# Reading an antibody interface on SsgA, change by change

The surface in question is a stretch of β-strands and neighbouring loops on the sporulation and cell division protein SsgA, where charged, polar and nonpolar side chains lie close together. The binder designed to cover it is an antibody Fv of 227 residues.

Target sequence: MRPSKVAITGLPVQLLLSPGAVLMPLRMDLAYDPGDPYAVRVLFTYPDTRRTVEWIMGRDLLAAGMAEPAGEGDVRIWPARTAARDAVHIRLSGLTGTALFEAPAEEIAAFLRATEAVVPSGTESRHLDMGALLTHLLAEG

Starting design: VH: QVQLVQSGAEVKKPGASVKVSCKASGYTFDSPLANWVRQAPGQGLEWMGEINVFLDLPYYDEKFQGRVTMTRDTSISTAYMELSRLRSDDTAVYYCARHDNSKGKLREYWGQGTTVTVSS VL: DIQMTQSPSFLSASVGDRVTITCRASQSVQSYLAWYQQKPEKAPKRLIYKASNLSSGVPSRFSGSGSGTEFTLTISSLQPEDFATYYCQQVLSSSLTFGQGTKLEIK

Modelled complex:
């Protein structure tokens, strides 16, 4: 029996110039596939161009960043408090530079709880398709 | 040559369902979003929703929530929109649209439209 | 939901006229507004994105302005091929609402 994929779409997020200085709004989608049980796919969509940028990050990293600063290197995540509601700051560093996003904490926490219901933390290895993995390794030879 | 080719016209009875297809050919789009827009005869444009065809994740306008299903088949580069429990005011032309941002230029592509007629 | 209201709903004009179409949002959409042109039995064509930027291939006689809740599409010198219906669309929220349209007819 295959566990269900989990997603949340249409989250309003802000691309920041600096803390407290919004550059532009974006849409964020989050997806979790039990077949890749350690990872979360994050998709940002620009509202005017509908251009999208995808990032992959660890589920445990995102969860840790909800409570306290987490991450090293390309992905840094930490909680933030704004005037309106609790938020999470996500800093992504790539070849073309660094971007800082402010995202709604409550909705991300709900997404993570839904992923835990499908694949509890600590049970991820039970969901790997070892046959597909072996086929891939043998093809690389 | 980028094209969005939609399925042909449909005539349906009230209470039935219709499924419209939208096939992308000639290029792989860098934006995953396939949008669906309809237009009743003599009326304005109405956005129905979109699907992220990479993630298989739809987002529907509230007006259609519960009646619309958007899906895709990546093996044939095709997005689908299904509208259930049809009624006469669902008679419209249904369009798909996609974006392409490759080569630094923003481009928007529309299918030719699919006429759906719901008559008793 | 952000409601988009266009005015006028119908406009009659002559070739060479300057025409202006207004779009109002029920709440601020900042600059995230697009303008579309649609001719009979054809798919819409985007003219303007982000309130004032011309899409590729759109003649310079078209211009857009505004921010927040009020936006304007202007055609500086009307041509025969410009007789069409025009729609604004807010693209700020997750649900991308259109205005009701403005039909531009030959006088």
């Amino acid at each position: 029996m295959r566990p269900s994929k989990v997603a949340i779409t249409g989250l309003p997020v802000q691309l920041l110039l600096s803390p407290g200085a919004v550059l532009m709004p974006l849409r964020m989608d989050l997806a979790y596939d039990p077949g890749d049980p350690y990872a979360v796919r994050v998709l940002f969509t620009y509202p005017d161009t509908r251009r999208t940028v995808e990032w992959i990050m660890g589920r445990d990293l995102l969860a840790a960043g909800m409570a306290e600063p987490a991450g090293e290197g390309d992905v840094r995540i930490w909680p933030a408090r704004t005037a309106a509601r609790d938020a999470v700051h996500i800093r992504l560093s790539g070849l073309t530079g660094t971007a800082l996003f402010e995202a709604p904490a409550e909705e991300i926490a709900a997404f993570l709880r839904a992923t835990e219901a499908v694949v509890p933390s600590g049970t991820e290895s039970r969901h790997l398709d070892m046959g597909a993995l072996l086929t891939h390794l043998l093809a690389e030879g | 040559q980028v094209q969005l080719v939609q399925s042909g016209a449909e005539v349906k009875k009230p209470g039935a369902s219709v499924k419209v297809s939208c096939k992308a050919s000639g290029y792989t789009f860098d934006s995953p979003l396939a949008n669906w827009v309809r237009q009743a005869p003599g009326q304005g444009l109405e956005w129905m929703g979109e699907i992220n065809v990479f993630l298989d994740l739809p987002y529907y306008d509230e007006k259609f929530q519960g009646r619309v299903t958007m899906t895709r088949d990546t093996s044939i580069s095709t997005a689908y929109m299904e509208l259930s429990r049809l009624r006469s005011d669902d008679t419209a032309v249904y369009y798909c649209a996609r974006h392409d941002n490759s080569k630094g230029k923003l481009r928007e592509y529309w299918g030719q439209g699919t006429t759906v007629t719901v008559s008793s | 939901d952000i409601q988009m209201t266009q005015s006028p709903s119908f406009l009659s004009a002559s070739v060479g006229d300057r025409v202006t179409i207004t779009c109002r949002a029920s709440q601020s959409v900042q600059s995230y507004l697009a303008w579309y042109q649609q001719k009979p039995e054809k798919a819409p064509k985007r003219l303007i994105y982000k309130a004032s930027n011309l899409s590729s291939g759109v003649p310079s006689r078209f211009s857009g302005s505004g921010s927040g809740t009020e936006f304007t599409l202007t055609i500086s010198s009307l041509q025969p091929e410009d007789f069409a219906t025009y729609y604004c669309q807010q693209v700020l929220s997750s649900s991308l609402t259109f205005g009701q349209g403005t039909k531009l007819e030959i006088k």

All structures and outcomes here come from computational prediction of the interface, not from measurement. Binder residues carry the prefix H: (heavy chain) or L: (light chain), and target residues have none. Numbering is sequential along each chain rather than by an antibody scheme. Each variant makes one change to the current lead, the best design so far.

## 1. L:tyrosine 32 to tryptophan

Problem: The starting design cannot be placed reliably on SsgA, so the contacts of L:Tyr32 in CDR-L1 are unknown. What's the verdict on changing it to the larger tryptophan?

Solution: Unfavourable, with weaker predicted binding. The variant cannot be placed reliably either, so no contact explains the result.

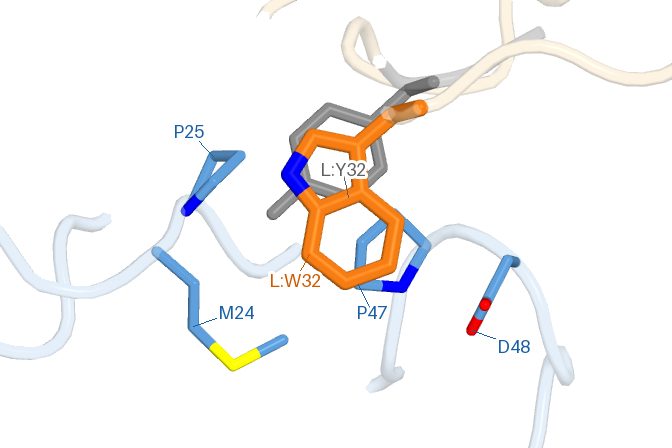
L:tyrosine 32 to tryptophan, with the old side chain gray, the new one orange, and target residues Met24, Pro25, Pro47 and Asp48 blue. Only one of the repeated predictions is pictured each time, with dashes for its possible hydrogen bonds; some don't hold up in repeat predictions, and the text doesn't count them.

## 2. H:histidine 99 to glutamine

Problem: H:His99 lies in CDR-H3, its partners likewise uncertain. With a flexible amide replacing its ring, does the glutamine variant bind more tightly than the current lead?

Solution: No; modelled binding is weaker. The ring may offer something that the amide lacks, but the complex is too uncertain to show what.

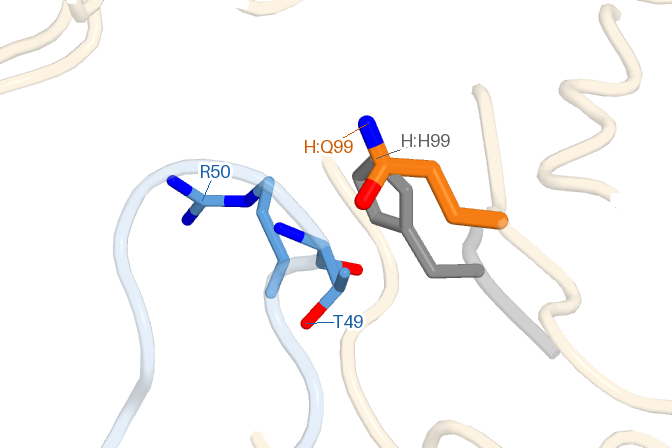
H:histidine 99 to glutamine, with target residues Thr49 and Arg50.

## 3. H:asparagine 101 to isoleucine

Problem: H:Asn101, also in CDR-H3, has no assignable contacts. How is binding affected by changing it to the nonpolar isoleucine?

Solution: Negatively, the prediction says. Isoleucine gives up side-chain hydrogen bonding, though without a dependable binding geometry that is only a possible cause.

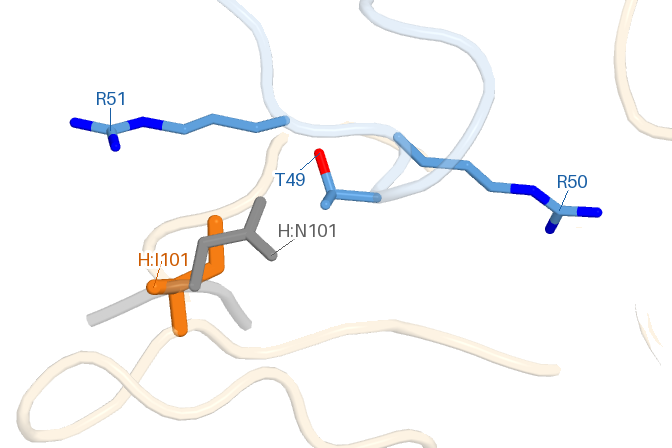
H:asparagine 101 to isoleucine, with target residues Thr49, Arg50 and Arg51.

## 4. H:glutamate 50 to glutamine

Problem: The partners of H:Glu50 in CDR-H2 are also unresolved. Glutamine keeps its shape but removes its charge. Should this change be avoided?

Solution: Yes, computed binding drops. The placement remains uncertain, but because the side chains are so alike, the negative charge probably matters. The starting design is still the current lead.

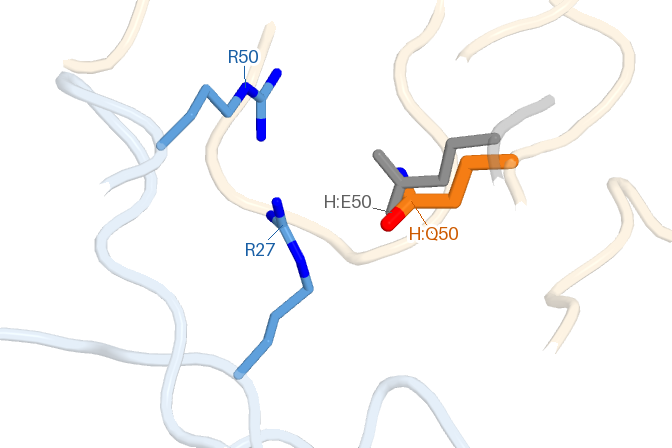
H:glutamate 50 to glutamine, with target residues Arg27 and Arg50.

## 5. H:leucine 55 to valine

Problem: H:Leu55 sits in CDR-H2, again without known contacts. Does changing it to the shorter valine disrupt association with the target?

Solution: No, predicted association is greatly promoted. The antibody now takes a well-defined position, with H:Val55 against Arg41 on a target strand. Both side chains are nonpolar, so valine's compact shape probably fits where leucine's does not. This variant becomes the current lead.

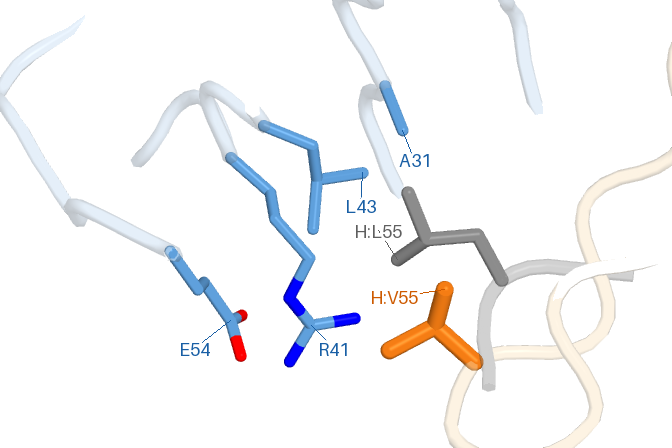
H:leucine 55 to valine, with target residues Ala31, Arg41, Leu43 and Glu54.

## 6. H:proline 58 to threonine

Problem: H:Pro58 in CDR-H2 only grazes Thr9 in a target loop. What's the verdict on threonine here?

Solution: Favourable: modelled binding improves. The backbone of H:Thr58 forms a hydrogen bond with Thr9, while neighbouring H:Leu57 shifts from Asp29 to Ala31. Proline restricts the backbone and lacks an amide hydrogen, so replacing it plausibly lets this segment pair with the target. The change is carried forward.

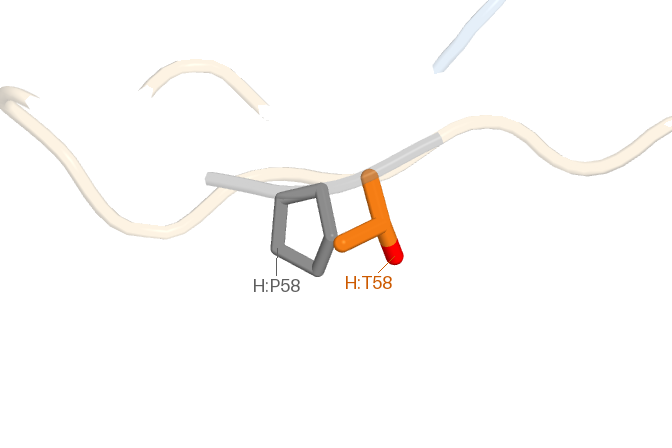
H:proline 58 to threonine, with no target residue near enough to be drawn.

## 7. H:histidine 99 to arginine

Problem: In the current lead, H:His99 rests against the target's Arg50. Does a variant with a long, positively charged arginine here bind more tightly?

Solution: No, predicted binding is essentially unchanged. H:Arg99 still lies against Arg50 but brings two positive charges together, so repulsion may cancel any gain in packing. Histidine stays.

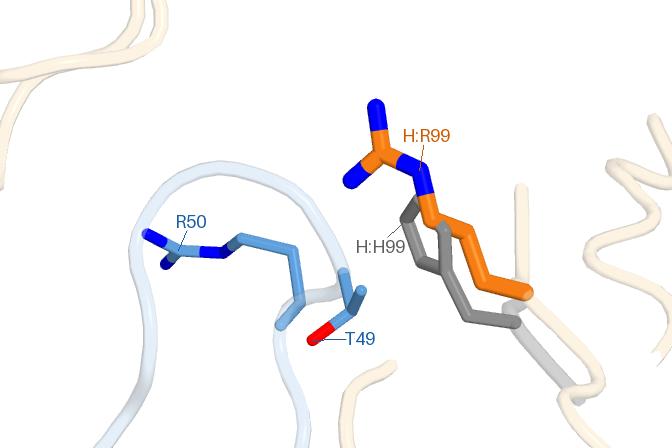
H:histidine 99 to arginine, with target residues Thr49 and Arg50.

## 8. L:leucine 92 to aspartate

Problem: L:Leu92 in CDR-L3 leans on Pro25 in a target strand. How is binding affected by changing it to aspartate?

Solution: Negatively, and by a large computed margin. The antibody no longer has a reliable position on SsgA. The nonpolar ring of Pro25 probably needs a nonpolar partner, whereas a carboxylate is costly to remove from water. Leucine stays.

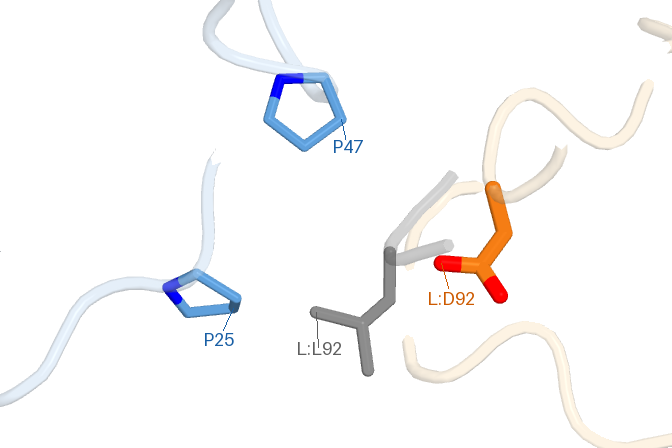
L:leucine 92 to aspartate, with target residues Pro25 and Pro47.

## 9. H:asparagine 52 to tyrosine

Problem: H:Asn52 in CDR-H2 makes only glancing contact with the target's Leu43 and Thr52. Tyrosine would reach further. Should it be avoided?

Solution: Yes, predicted binding drops steeply, and the complex loses its defined arrangement. The ring likely needs more room than these strands leave, since light contact need not mean empty space. Asparagine stays.

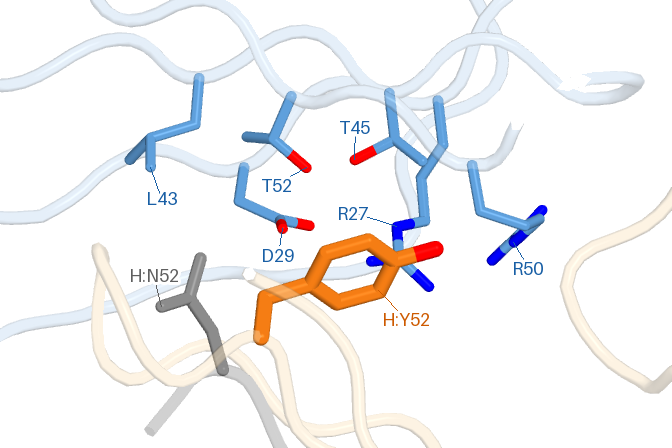
H:asparagine 52 to tyrosine, overlaid on the earlier design's pose, with target residues Arg27, Asp29, Leu43, Thr45, Arg50 and Thr52.

## 10. L:serine 94 to alanine

Problem: L:Ser94 in CDR-L3 touches the target's Gly10 and forms a hydrogen bond with its backbone. Does alanine, which lacks the hydroxyl, disrupt association?

Solution: No, association is promoted in the model. L:Ala94 keeps the contact with Gly10 without the hydrogen bond. That bond perhaps never repays the cost of stripping water from serine, while a methyl group sits easily against glycine. Alanine joins the current lead.

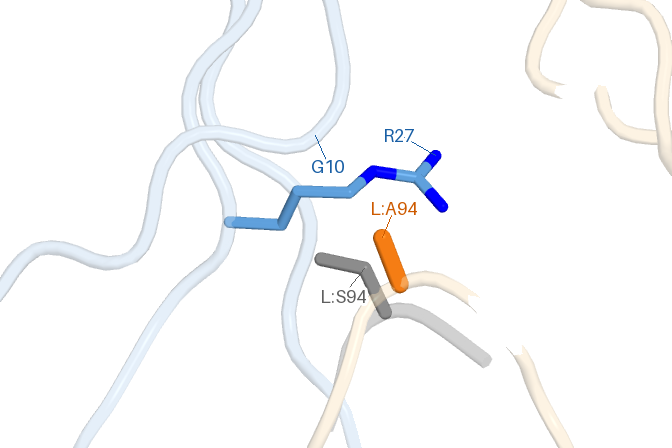
L:serine 94 to alanine, with target residues Gly10 and Arg27.

## 11. H:proline 32 to glutamate

Problem: H:Pro32 in CDR-H1 sits against Thr52, on a target strand that also carries arginines. What's the verdict on glutamate?

Solution: Unfavourable, with weaker binding expected. H:Glu32 finds no lasting partner, and H:Ser31 loses its hydrogen bond to the Arg50 backbone. A new salt bridge between L:Lys50 and Asp48 does not make up the difference. Proline, which may hold the loop in shape, stays.

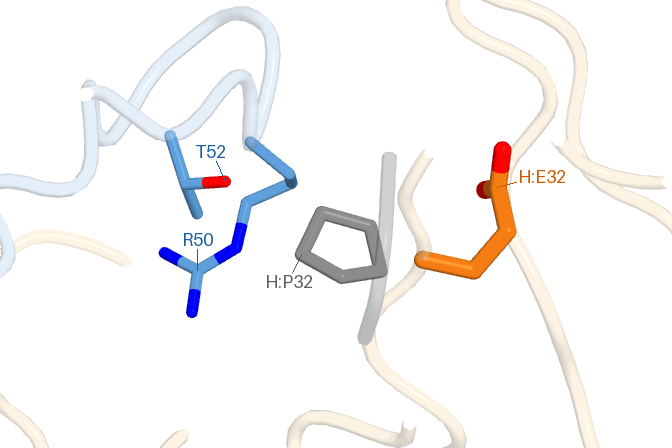
H:proline 32 to glutamate, with target residues Arg50 and Thr52.

## 12. H:phenylalanine 54 to lysine

Problem: H:Phe54 in CDR-H2 has no persistent contact with SsgA. Does the lysine variant bind more tightly than the current lead?

Solution: Yes, it is predicted to bind more tightly. H:Lys54 has no consistent partner either, although H:Ser31 now also presses against Arg50. Direct contacts at this position do not explain the gain; lysine may better suit an exposed site, or feel a distant attraction to the target's Glu54. The change is kept.

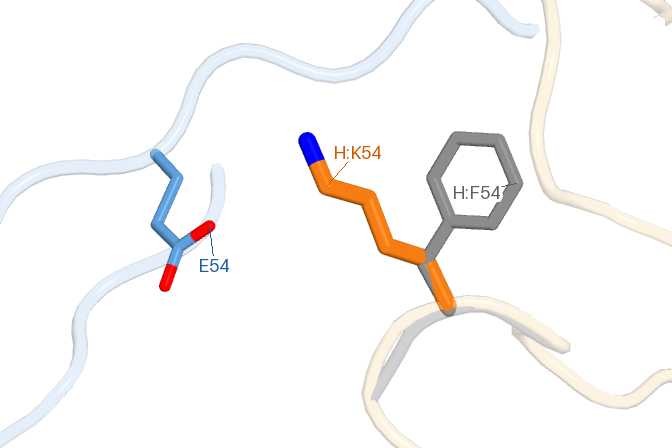
H:phenylalanine 54 to lysine, with target residue Glu54.

## 13. L:glutamine 30 to isoleucine

Problem: L:Gln30 in CDR-L1 contacts the target's Pro25. How is binding affected by the more hydrophobic isoleucine?

Solution: It isn't, really, in the prediction. L:Ile30 meets the same proline, suggesting that either side chain supplies enough surface there. Glutamine stays.

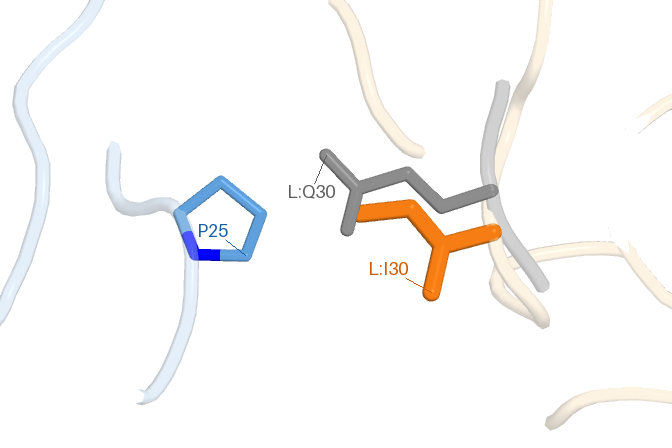
L:glutamine 30 to isoleucine, with target residue Pro25.

## 14. H:tyrosine 59 to alanine

Problem: H:Tyr59 in CDR-H2 lies across the target's Thr9 and Gly10. Should trimming it to alanine be avoided?

Solution: Yes, computed binding drops. H:Ala59 makes no lasting contact, and L:Ala94 also loses touch with Gly10. The ring seems both to cover this loop and to help seat the light chain beside it. Tyrosine stays.

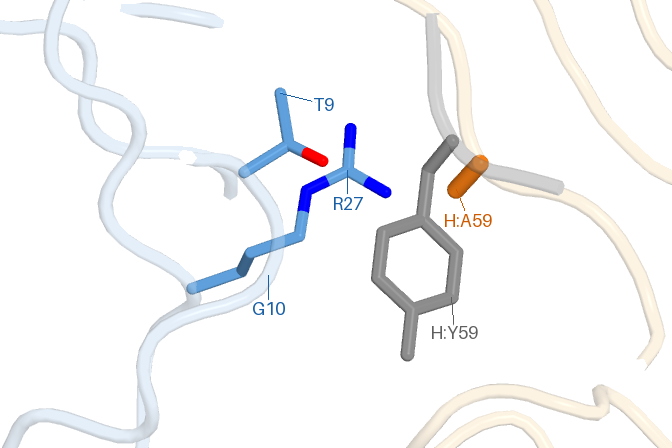
H:tyrosine 59 to alanine, with target residues Thr9, Gly10 and Arg27.

## What SsgA asks of a binder

The best design is variant 12, which combines H:leucine 55 to valine, H:proline 58 to threonine, L:serine 94 to alanine and H:phenylalanine 54 to lysine. It ranks far above the start, and its interface is confidently predicted.

Final design: VH: QVQLVQSGAEVKKPGASVKVSCKASGYTFDSPLANWVRQAPGQGLEWMGEINVKVDLTYYDEKFQGRVTMTRDTSISTAYMELSRLRSDDTAVYYCARHDNSKGKLREYWGQGTTVTVSS VL: DIQMTQSPSFLSASVGDRVTITCRASQSVQSYLAWYQQKPEKAPKRLIYKASNLSSGVPSRFSGSGSGTEFTLTISSLQPEDFATYYCQQVLSASLTFGQGTKLEIK

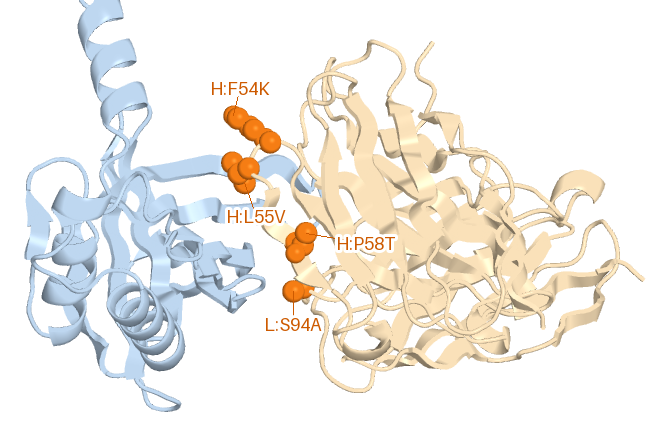
The whole final complex, with the target pale blue, the binder pale orange and the side chains that differ from the start as orange spheres.

Around the target's Arg50, the predictions favour a negative charge amid close packing. H:Glu50 forms salt bridges with Arg27 and Arg50, while H:Ser31, H:Leu33, H:His99 and L:Leu96 gather around Arg50. H:Ser31 and H:Asn101 form hydrogen bonds with the backbones of Arg50 and Thr49 respectively, and H:Pro32 covers Thr52.

Along CDR-H2, they favour a compact valine at H:55 against Arg41 and Leu43, and lysine over phenylalanine at H:54. The loop holding Thr9 and Gly10 is best served by a backbone hydrogen bond from H:Thr58, the aromatic ring of H:Tyr59 and the small, nonpolar L:Ala94. At Pro25, the favoured partners are L:Leu92 and L:Tyr32, while L:30 accepts glutamine or isoleucine.

The predictions weigh most heavily against aspartate at L:92, a bulky ring at H:52 and leucine at H:55. They also disfavour glutamine at H:50 or H:99, isoleucine at H:101, glutamate at H:32, alanine at H:59 and tryptophan at L:32.